# A nanobody against a Clostridium phage tail terminator family protein

The binder covers a β-sheet surface of this Clostridium phage tail terminator family protein, where exposed hydrophobic side chains lie beside polar and acidic ones.

Target sequence: MVAYNDIRNAFKTIITENYNGIPIYDESIQQGFKAPAFFMQLIPINGERENKNSKSRLMMMDVQYFPKDNSTDDAFDVVDGLENLFRDSIDVNGRSLKLEYTQYQTEYDGTGIVLHFNIFINYFELIREEPTGETASEVIVKGV

Starting nanobody (VHH): EVQLVESGGGLVQAGGSLRLSCVASGIIYNLLVLAWYRQPPGNERDWVATIVGGRTYYADSVKGRFTVSRDNAKNTLYLQMNSLEPEDTATYYCWDLLRSIWGQGTLVTVSS

Predicted structure:
């Protein structure tokens, strides 16, 4: 089973490795940071049972970027970089999760540009049947 | 400040149709990550549908009967509900996923 924090940590690791020296913050910080900086928020949407053997999980990762010197060129360079990093899948605890698609938008708050890069994740988990308490049962669960 | 206002709820007979609207207002609102949820009487809030960048996703219980859509010019999210069943009776809410903002809700009652 893949925990939400495992997913958050996987994204953080990838961004840190590819944007060395740029801090990544969890949760929105109103002030007390210096651009360039990343912020991340994982937003769960749904985790409903599809059938007796599986459930679906639907979520979005919002990666926010504050460009150096309010540079539009820097923001678009980061868009290109993030699109390349998050094209197909992300490895989380040895499991490859499919990335459905990405989108971005920019906001201008009167003082600077904020890039929002959204990554949509949809994946299935297997639901293991618990033993019934019978005396001789051993259940070998094959995960996928 | 961003605000979401739902409308279009009401009383309808089973098999009927309703169209709900969620109007977004406030600061220029162009984010396309909105969802519909519903809360049946005495129960927890359930996910209904999500639209993200033109892609749509539905709960199994409404798939094929409900359609979510967006009119960008009006900053309005729609939920077209067809073939309504008594189990669809609920207060329907729209939700901005990024800002974690809920609308006030609109009541849909489906009579048998």
């Amino acid at each position: 089973m893949v925990a939400y924090n495992d997913i958050r940590n996987a994204f953080k690791t990838i961004i840190t490795e590819n944007y060395n020296g740029i801090p990544i913050y969890d949760e929105s910080i109103q002030q007390g940071f210096k651009a360039p900086a990343f912020f991340m928020q994982l937003i769960p949407i749904n985790g409903e049972r599809e059938n007796k053997n599986s459930k679906s999980r639907l979520m979005m990762m919002d990666v926010q970027y504050f460009p150096k010197d309010n540079s539009t060129d820097d923001a678009f360079d980061v868009v290109d970089g993030l699109e390349n990093l998050f094209r197909d899948s992300i490895d989380v605890n040895g499991r490859s999760l499919k990335l459905e698609y990405t989108q971005y938008q920019t906001e201008y708050d009167g003082t600077g540009i904020v890039l929002h890069f959204n990554i949509f994740i949809n994946y299935f988990e297997l639901i293991r049947e618990e033993p019934t308490g019978e005396t001789a049962s051993e259940v070998i669960v094959k995960g996928v | 400040e961003v605000q979401l206002v739902e409308s279009g709820g009401g009383l309808v007979q089973a098999g009927g149709s309703l169209r709900l609207s969620c109007v977004a207002s406030g600061i220029i609102y162009n984010l396309l990550v909105l969802a519909w949820y519903r809360q049946p009487p005495g129960n927890e809030r359930d996910w209904v549908a999500t639209i993200v960048g033109g892609r749509t996703y539905y709960a199994d219980s409404v798939k094929g009967r409900f359609t979510v859509s967006r009119d960008n010019a009006k900053n309005t999210l729609y939920l077209q509900m067809n073939s309504l069943e008594p189990e669809d009776t609920a207060t329907y809410y729209c939700w901005d996923l990024l800002r974690s903002i809920w609308g006030q809700g609109t009541l849909v009652t489906v009579s048998s």

All structures and binding effects here are computed, and none has been measured. Residues are numbered sequentially along each chain, without an antibody numbering scheme. Every replacement is in the binder, and each mutant is made from and compared with the best design so far.

## CDR2 against the sheet

The first mutant combines Thr50Pro, Gly53Phe and Arg99Met. Thr50 grazes target Ile45, Gly53 grazes target Tyr101 and Gln103, and Arg99 in CDR3 forms a salt bridge with target Glu107. The predicted loss is large, and no reliable complex emerges. Proline may distort CDR2, but the replacements cannot be judged separately.

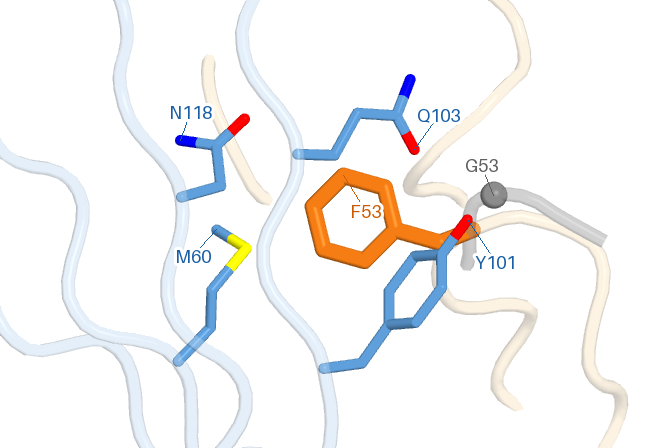
Gly53Phe near target Met60, Tyr101, Gln103 and Asn118, with the old side chain gray, the new orange and target residues blue. Here and below, any dashes link polar atoms that lie close in one sampled model; some don't hold up in repeat predictions, and the text doesn't count them.

Val52Ala trims a CDR2 side chain resting on target Tyr101 and Phe120. Predicted binding is essentially unchanged, and valine stays. Alanine still reaches the phenylalanine, which may be enough.

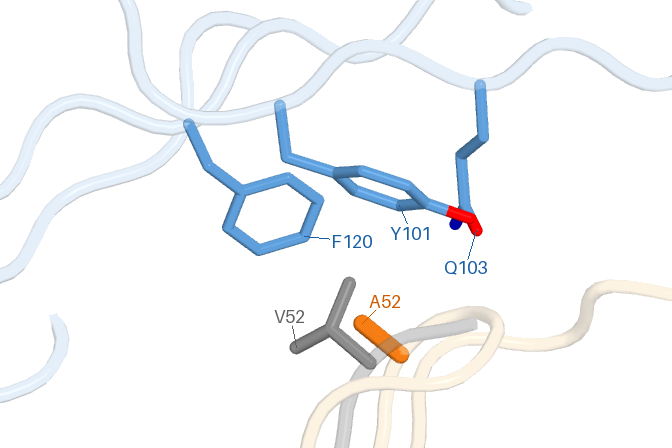
Val52Ala beside target Tyr101, Gln103 and Phe120.

Tyr57Thr removes a CDR2 ring that lies against target Leu58. This mutant ranks far worse and cannot be placed with confidence. Threonine is probably too short to cover that hydrophobic surface.

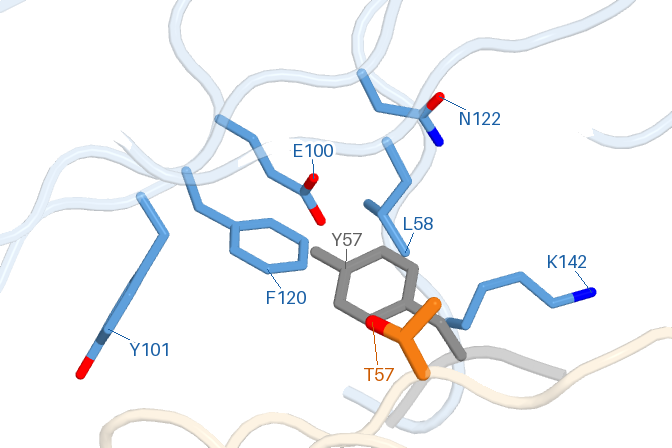
Tyr57Thr with target Leu58, Tyr101 and Phe120.

Gly53Trp puts an indole where glycine only brushes target Tyr101 and Gln103. Predicted binding is improved, and the replacement is carried forward. Tryptophan lies against target Gln103, Gln105 and Asn118 and hydrogen-bonds to the last, so a broad ring with a donor seems to suit these amides. The binder also shifts: its Thr50 takes over from its Tyr37 in bonding to the backbone of target Ile45.

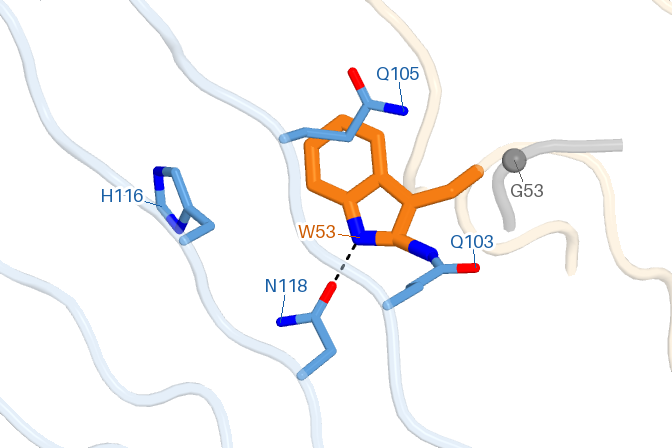
Gly53Trp among target Gln103, Gln105, His116 and Asn118, with the old binder overlaid on the new pose.

## CDR1, CDR3 and the acidic residues

Asn30Leu, Val52Leu and Leu98Ala come together. Asn30 in CDR1 has no steady partner, Val52 touches target Ile45 and Phe120, and Leu98 in CDR3 meets target Asp62. The calculation strongly disfavors the mutant and finds no dependable pose. Crowding at binder position 52 is one possible cause.

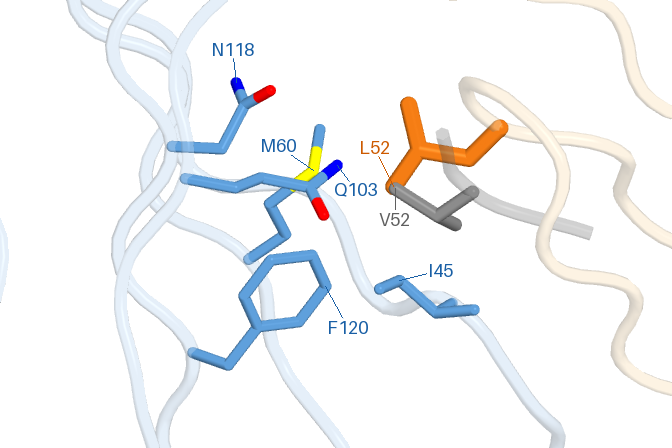
Val52Leu near target Ile45, Met60 and Phe120.

Tyr29Arg exchanges a CDR1 ring that leans on target Tyr108 for a flexible cation. It ranks about the same and is not kept. Arginine finds no lasting contact, suggesting that the ring contributes little.

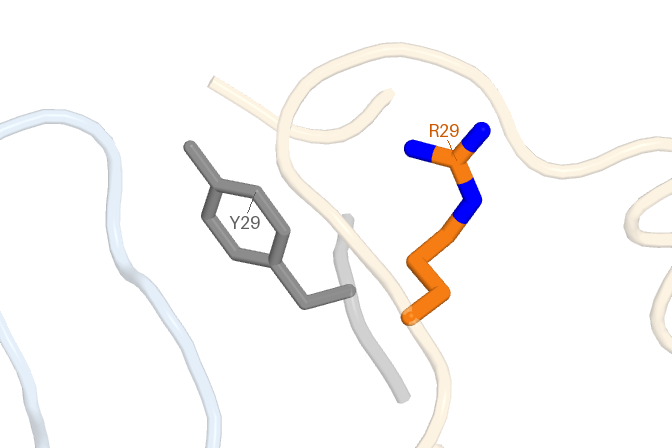
Tyr29Arg, with the old binder overlaid on the new pose and no target residue close enough to draw.

Leu98Phe enlarges the side chain next to target Asp62. The result is a predicted loss. Phenylalanine reaches target Ile43 and Met60 as well as the aspartate, but the pose moves. A rigid ring with no polar group may fit poorly beside a carboxylate.

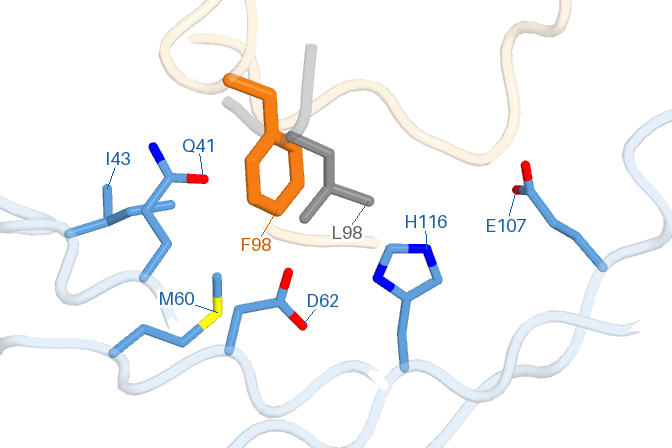
Leu98Phe with target Ile43, Met60 and Asp62.

Val33Tyr, Arg55Asp and Arg99Phe alter all three CDRs. Val33 skims target Met60, Arg55 rests on target Tyr101, and Arg99 pairs with target Glu107. By the score, this mutant is far inferior. In a shifted pose, Tyr33 settles on the methionine, but Asp55 makes only glancing contact, the salt bridge disappears and binder Val52 leaves target Phe120. Any of these changes could contribute.

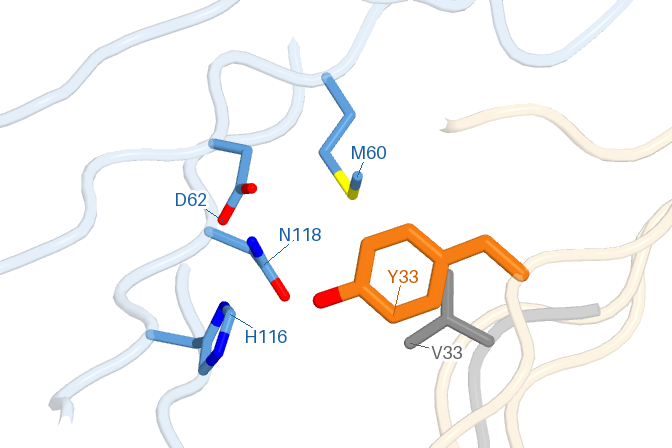
Val33Tyr near target Met60, Asp62, His116 and Asn118.

The next mutant carries Tyr29Arg, Leu32Gly and Arg55Gln. Tyr29 touches target Tyr108, Leu32 has no stable contact, and Arg55 lies on target Tyr101. It ranks better, and all three replacements are kept. Arg29 now hydrogen-bonds to target Gln64 and touches target Asp109, while Gln55 bonds to target Tyr101 and Gln103. Binder Tyr57 gains a bond to that same tyrosine, although Arg99 loses its salt bridge. Since Tyr29Arg alone is neutral, the gain seems to need the glutamine, the flexibility of Gly32 (itself without a partner), or both.

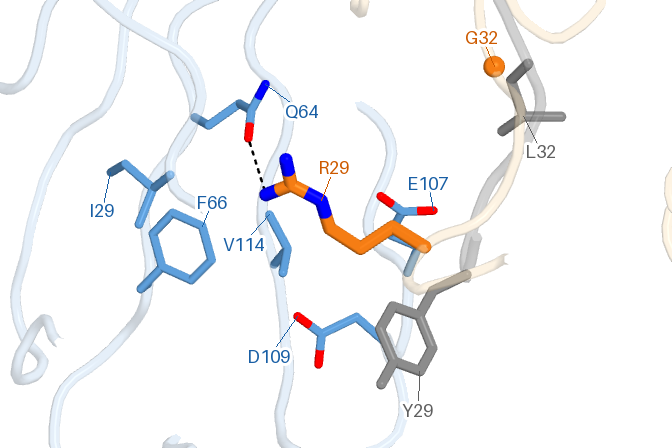
Tyr29Arg and Leu32Gly near target Gln64, Phe66, Glu107 and Asp109, with the old binder overlaid on the new pose.

## The hydrophobic patch and its rim

Val33Thr, Thr50Ser and Val52Ile surround target Ile45. Val33 grazes it and target Met60, Thr50 touches it and bonds to its backbone, and Val52 sits among target Ile45, Met60 and Phe120. Predicted binding is reduced. Ser50 keeps the bond but loses the packing, Thr33 only skims the methionine, and Ile52 retains valine's contacts while adding a backbone bond to target Gln103. Thinner nonpolar cover over the target isoleucine may be the cost.

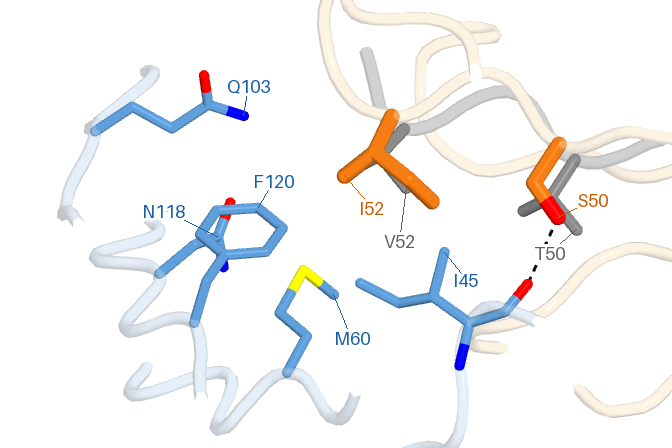
Val52Ile and Thr50Ser with target Ile45, Met60, Gln103 and Phe120.

Val52Glu changes the same valine, between target Ile45, Met60 and Phe120, to an acid. A large predicted loss follows, with no trustworthy pose. Burying a charge among these side chains probably strips away its water without supplying a partner.

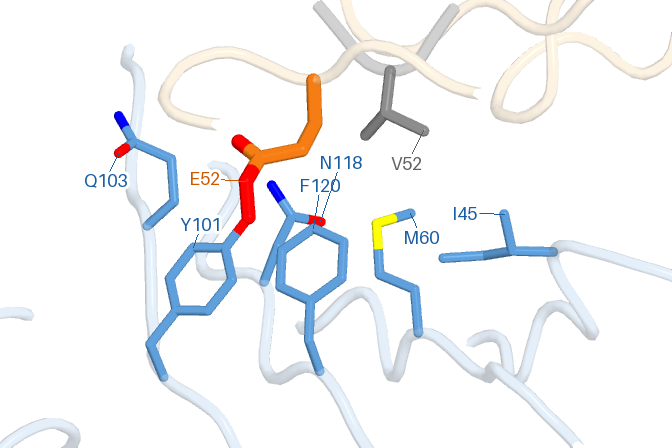
Val52Glu among target Ile45, Met60 and Phe120.

Leu98Tyr alters a residue whose backbone now hydrogen-bonds to target Gln41. The calculation has no clear preference, so leucine stays. Tyrosine preserves that bond, lies against target Gln41, Ile43 and Asp62, and hydrogen-bonds to the aspartate. Its hydroxyl may explain why it is tolerated where phenylalanine, in an earlier design, is not, yet the added contacts bring no evident gain.

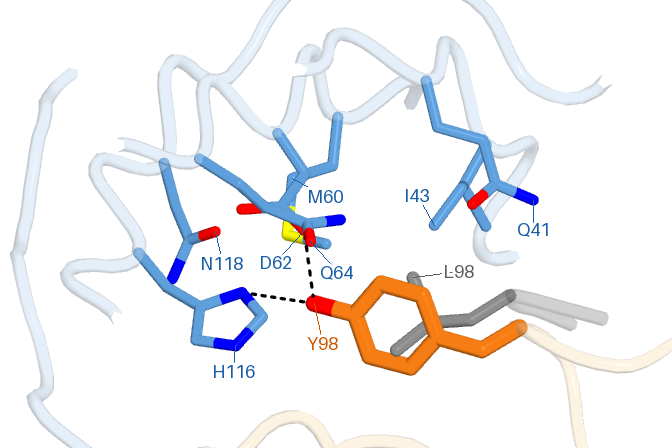
Leu98Tyr beside target Gln41, Ile43 and Asp62.

Tyr57Asn shortens a residue that now covers target Ile45 and Leu58 and bonds to target Tyr101. The mutant ranks worse. Asparagine hardly reaches the isoleucine and loses the other contacts. As with threonine, a small polar group seems unable to stand in for the ring.

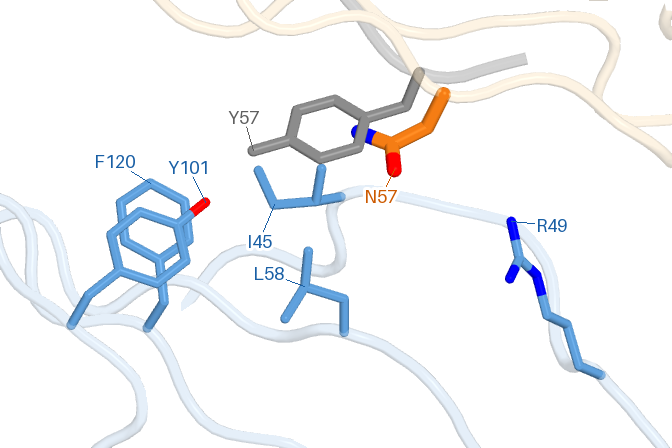
Tyr57Asn with target Ile45, Leu58 and Tyr101.

Thr50Leu, Tyr57Leu and Leu97Tyr change residues that all touch target Ile45. Thr50 also bonds to its backbone, Tyr57 engages target Leu58 and Tyr101, and Leu97 in CDR3 meets target Ile43. Predicted binding is sharply reduced, and the binder's placement is uncertain. Lost hydroxyl bonds or added bulk could be responsible.

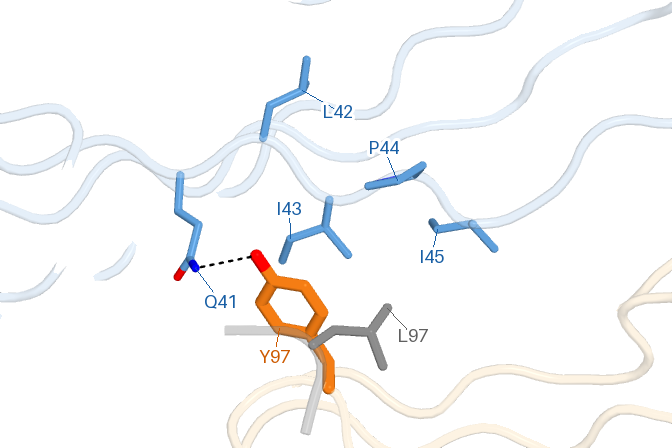
Leu97Tyr near target Gln41, Ile43, Pro44 and Ile45.

Gly32Ile, Leu97Ala and Leu98Tyr are tried together. Gly32 lacks a steady contact, Leu97 covers target Ile43 and Ile45, and Leu98 bonds through its backbone to target Gln41. There is a predicted gain, and all three are carried forward. Ile32 reaches target His116, and Tyr98 repeats its earlier contacts, including the bond to target Asp62. Ala97 largely withdraws, while binder Val33 settles onto both target isoleucines. Leu98Tyr alone is neutral, so the gain probably depends on the new isoleucine, the room left by alanine, or both.

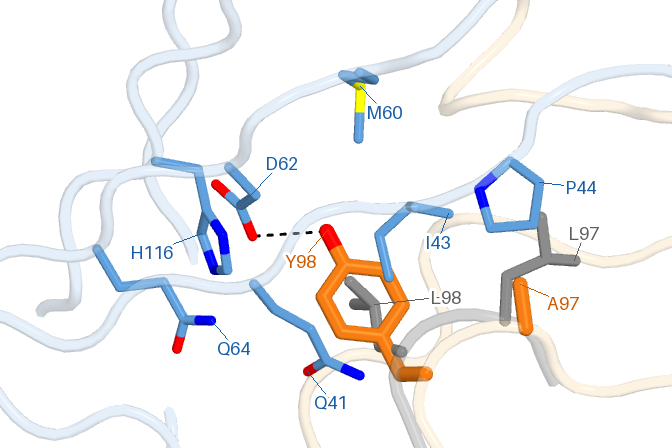
Leu98Tyr and Leu97Ala with target Gln41, Ile43 and Asp62.

Val52His, Tyr57Leu and Tyr98Asn span the patch. Val52 touches target Ile45 and Met60; Tyr57 engages target Ile45, Leu58 and Tyr101; and Tyr98 meets target Gln41, Ile43 and Asp62. The mutant is heavily disfavored by the calculation, which yields no convincing complex. Losing both phenol rings while putting a polar one into the patch plausibly explains this.

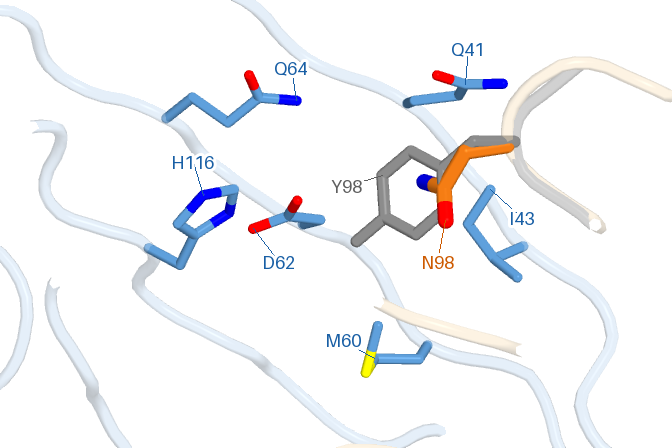
Tyr98Asn near target Gln41, Ile43 and Asp62, with the mutant overlaid on the earlier design's pose.

Val33Asp places a carboxylate where valine rests on target Ile43 and Ile45. It ranks far worse, and no pose is reliable. As at binder position 52, the likely problem is a charge against nonpolar surface.

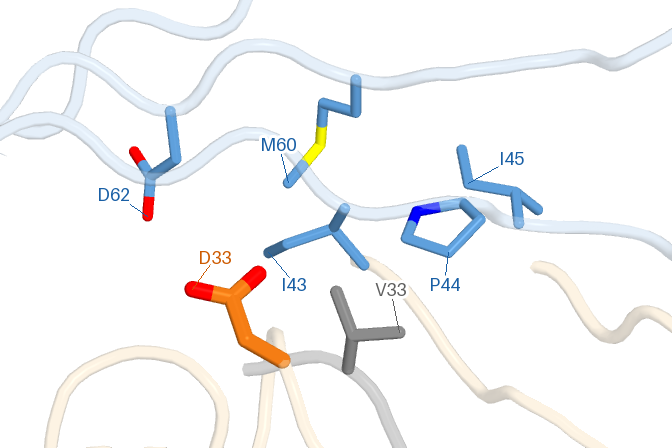
Val33Asp beside target Ile43, Ile45, Met60 and Asp62.

## The whole interface

The best design overall carries Tyr29Arg, Leu32Ile, Gly53Trp, Arg55Gln, Leu97Ala and Leu98Tyr. It ranks far better than the start, and its interface is predicted with confidence.

Final sequence: EVQLVESGGGLVQAGGSLRLSCVASGIIRNLIVLAWYRQPPGNERDWVATIVWGQTYYADSVKGRFTVSRDNAKNTLYLQMNSLEPEDTATYYCWDAYRSIWGQGTLVTVSS

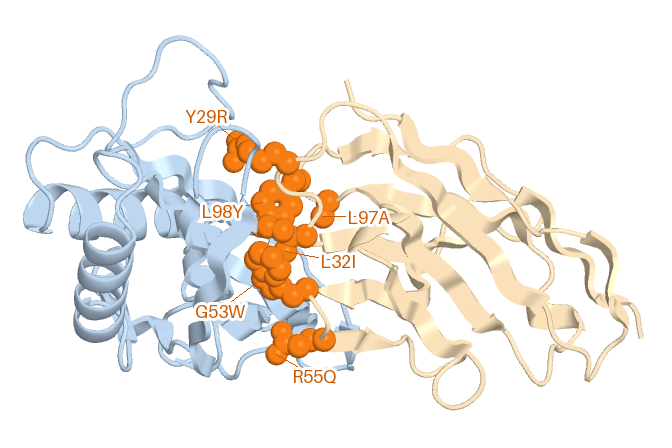
The final complex, with the target pale blue, the binder pale orange and side chains that differ from the start as orange spheres.

The predictions favor compact nonpolar side chains at binder positions 33 and 52, over target Ile43, Ile45 and Met60. Beside them, binder Thr50 bonds to the target backbone. Around this center they favor aromatic residues that can also hydrogen-bond: Trp53 and Tyr57 have support from single replacements, whereas Tyr98 is neutral alone. Binder Arg29 and Gln55 supply polar contacts at the rim, but like Ile32 and Ala97 they are favored only as parts of combinations.

The predictions argue against acids at binder positions 33 and 52, small polar residues at 57 and phenylalanine at 98. Extra contacts alone do not ensure a predicted gain, and the starting salt bridge to target Glu107 appears dispensable.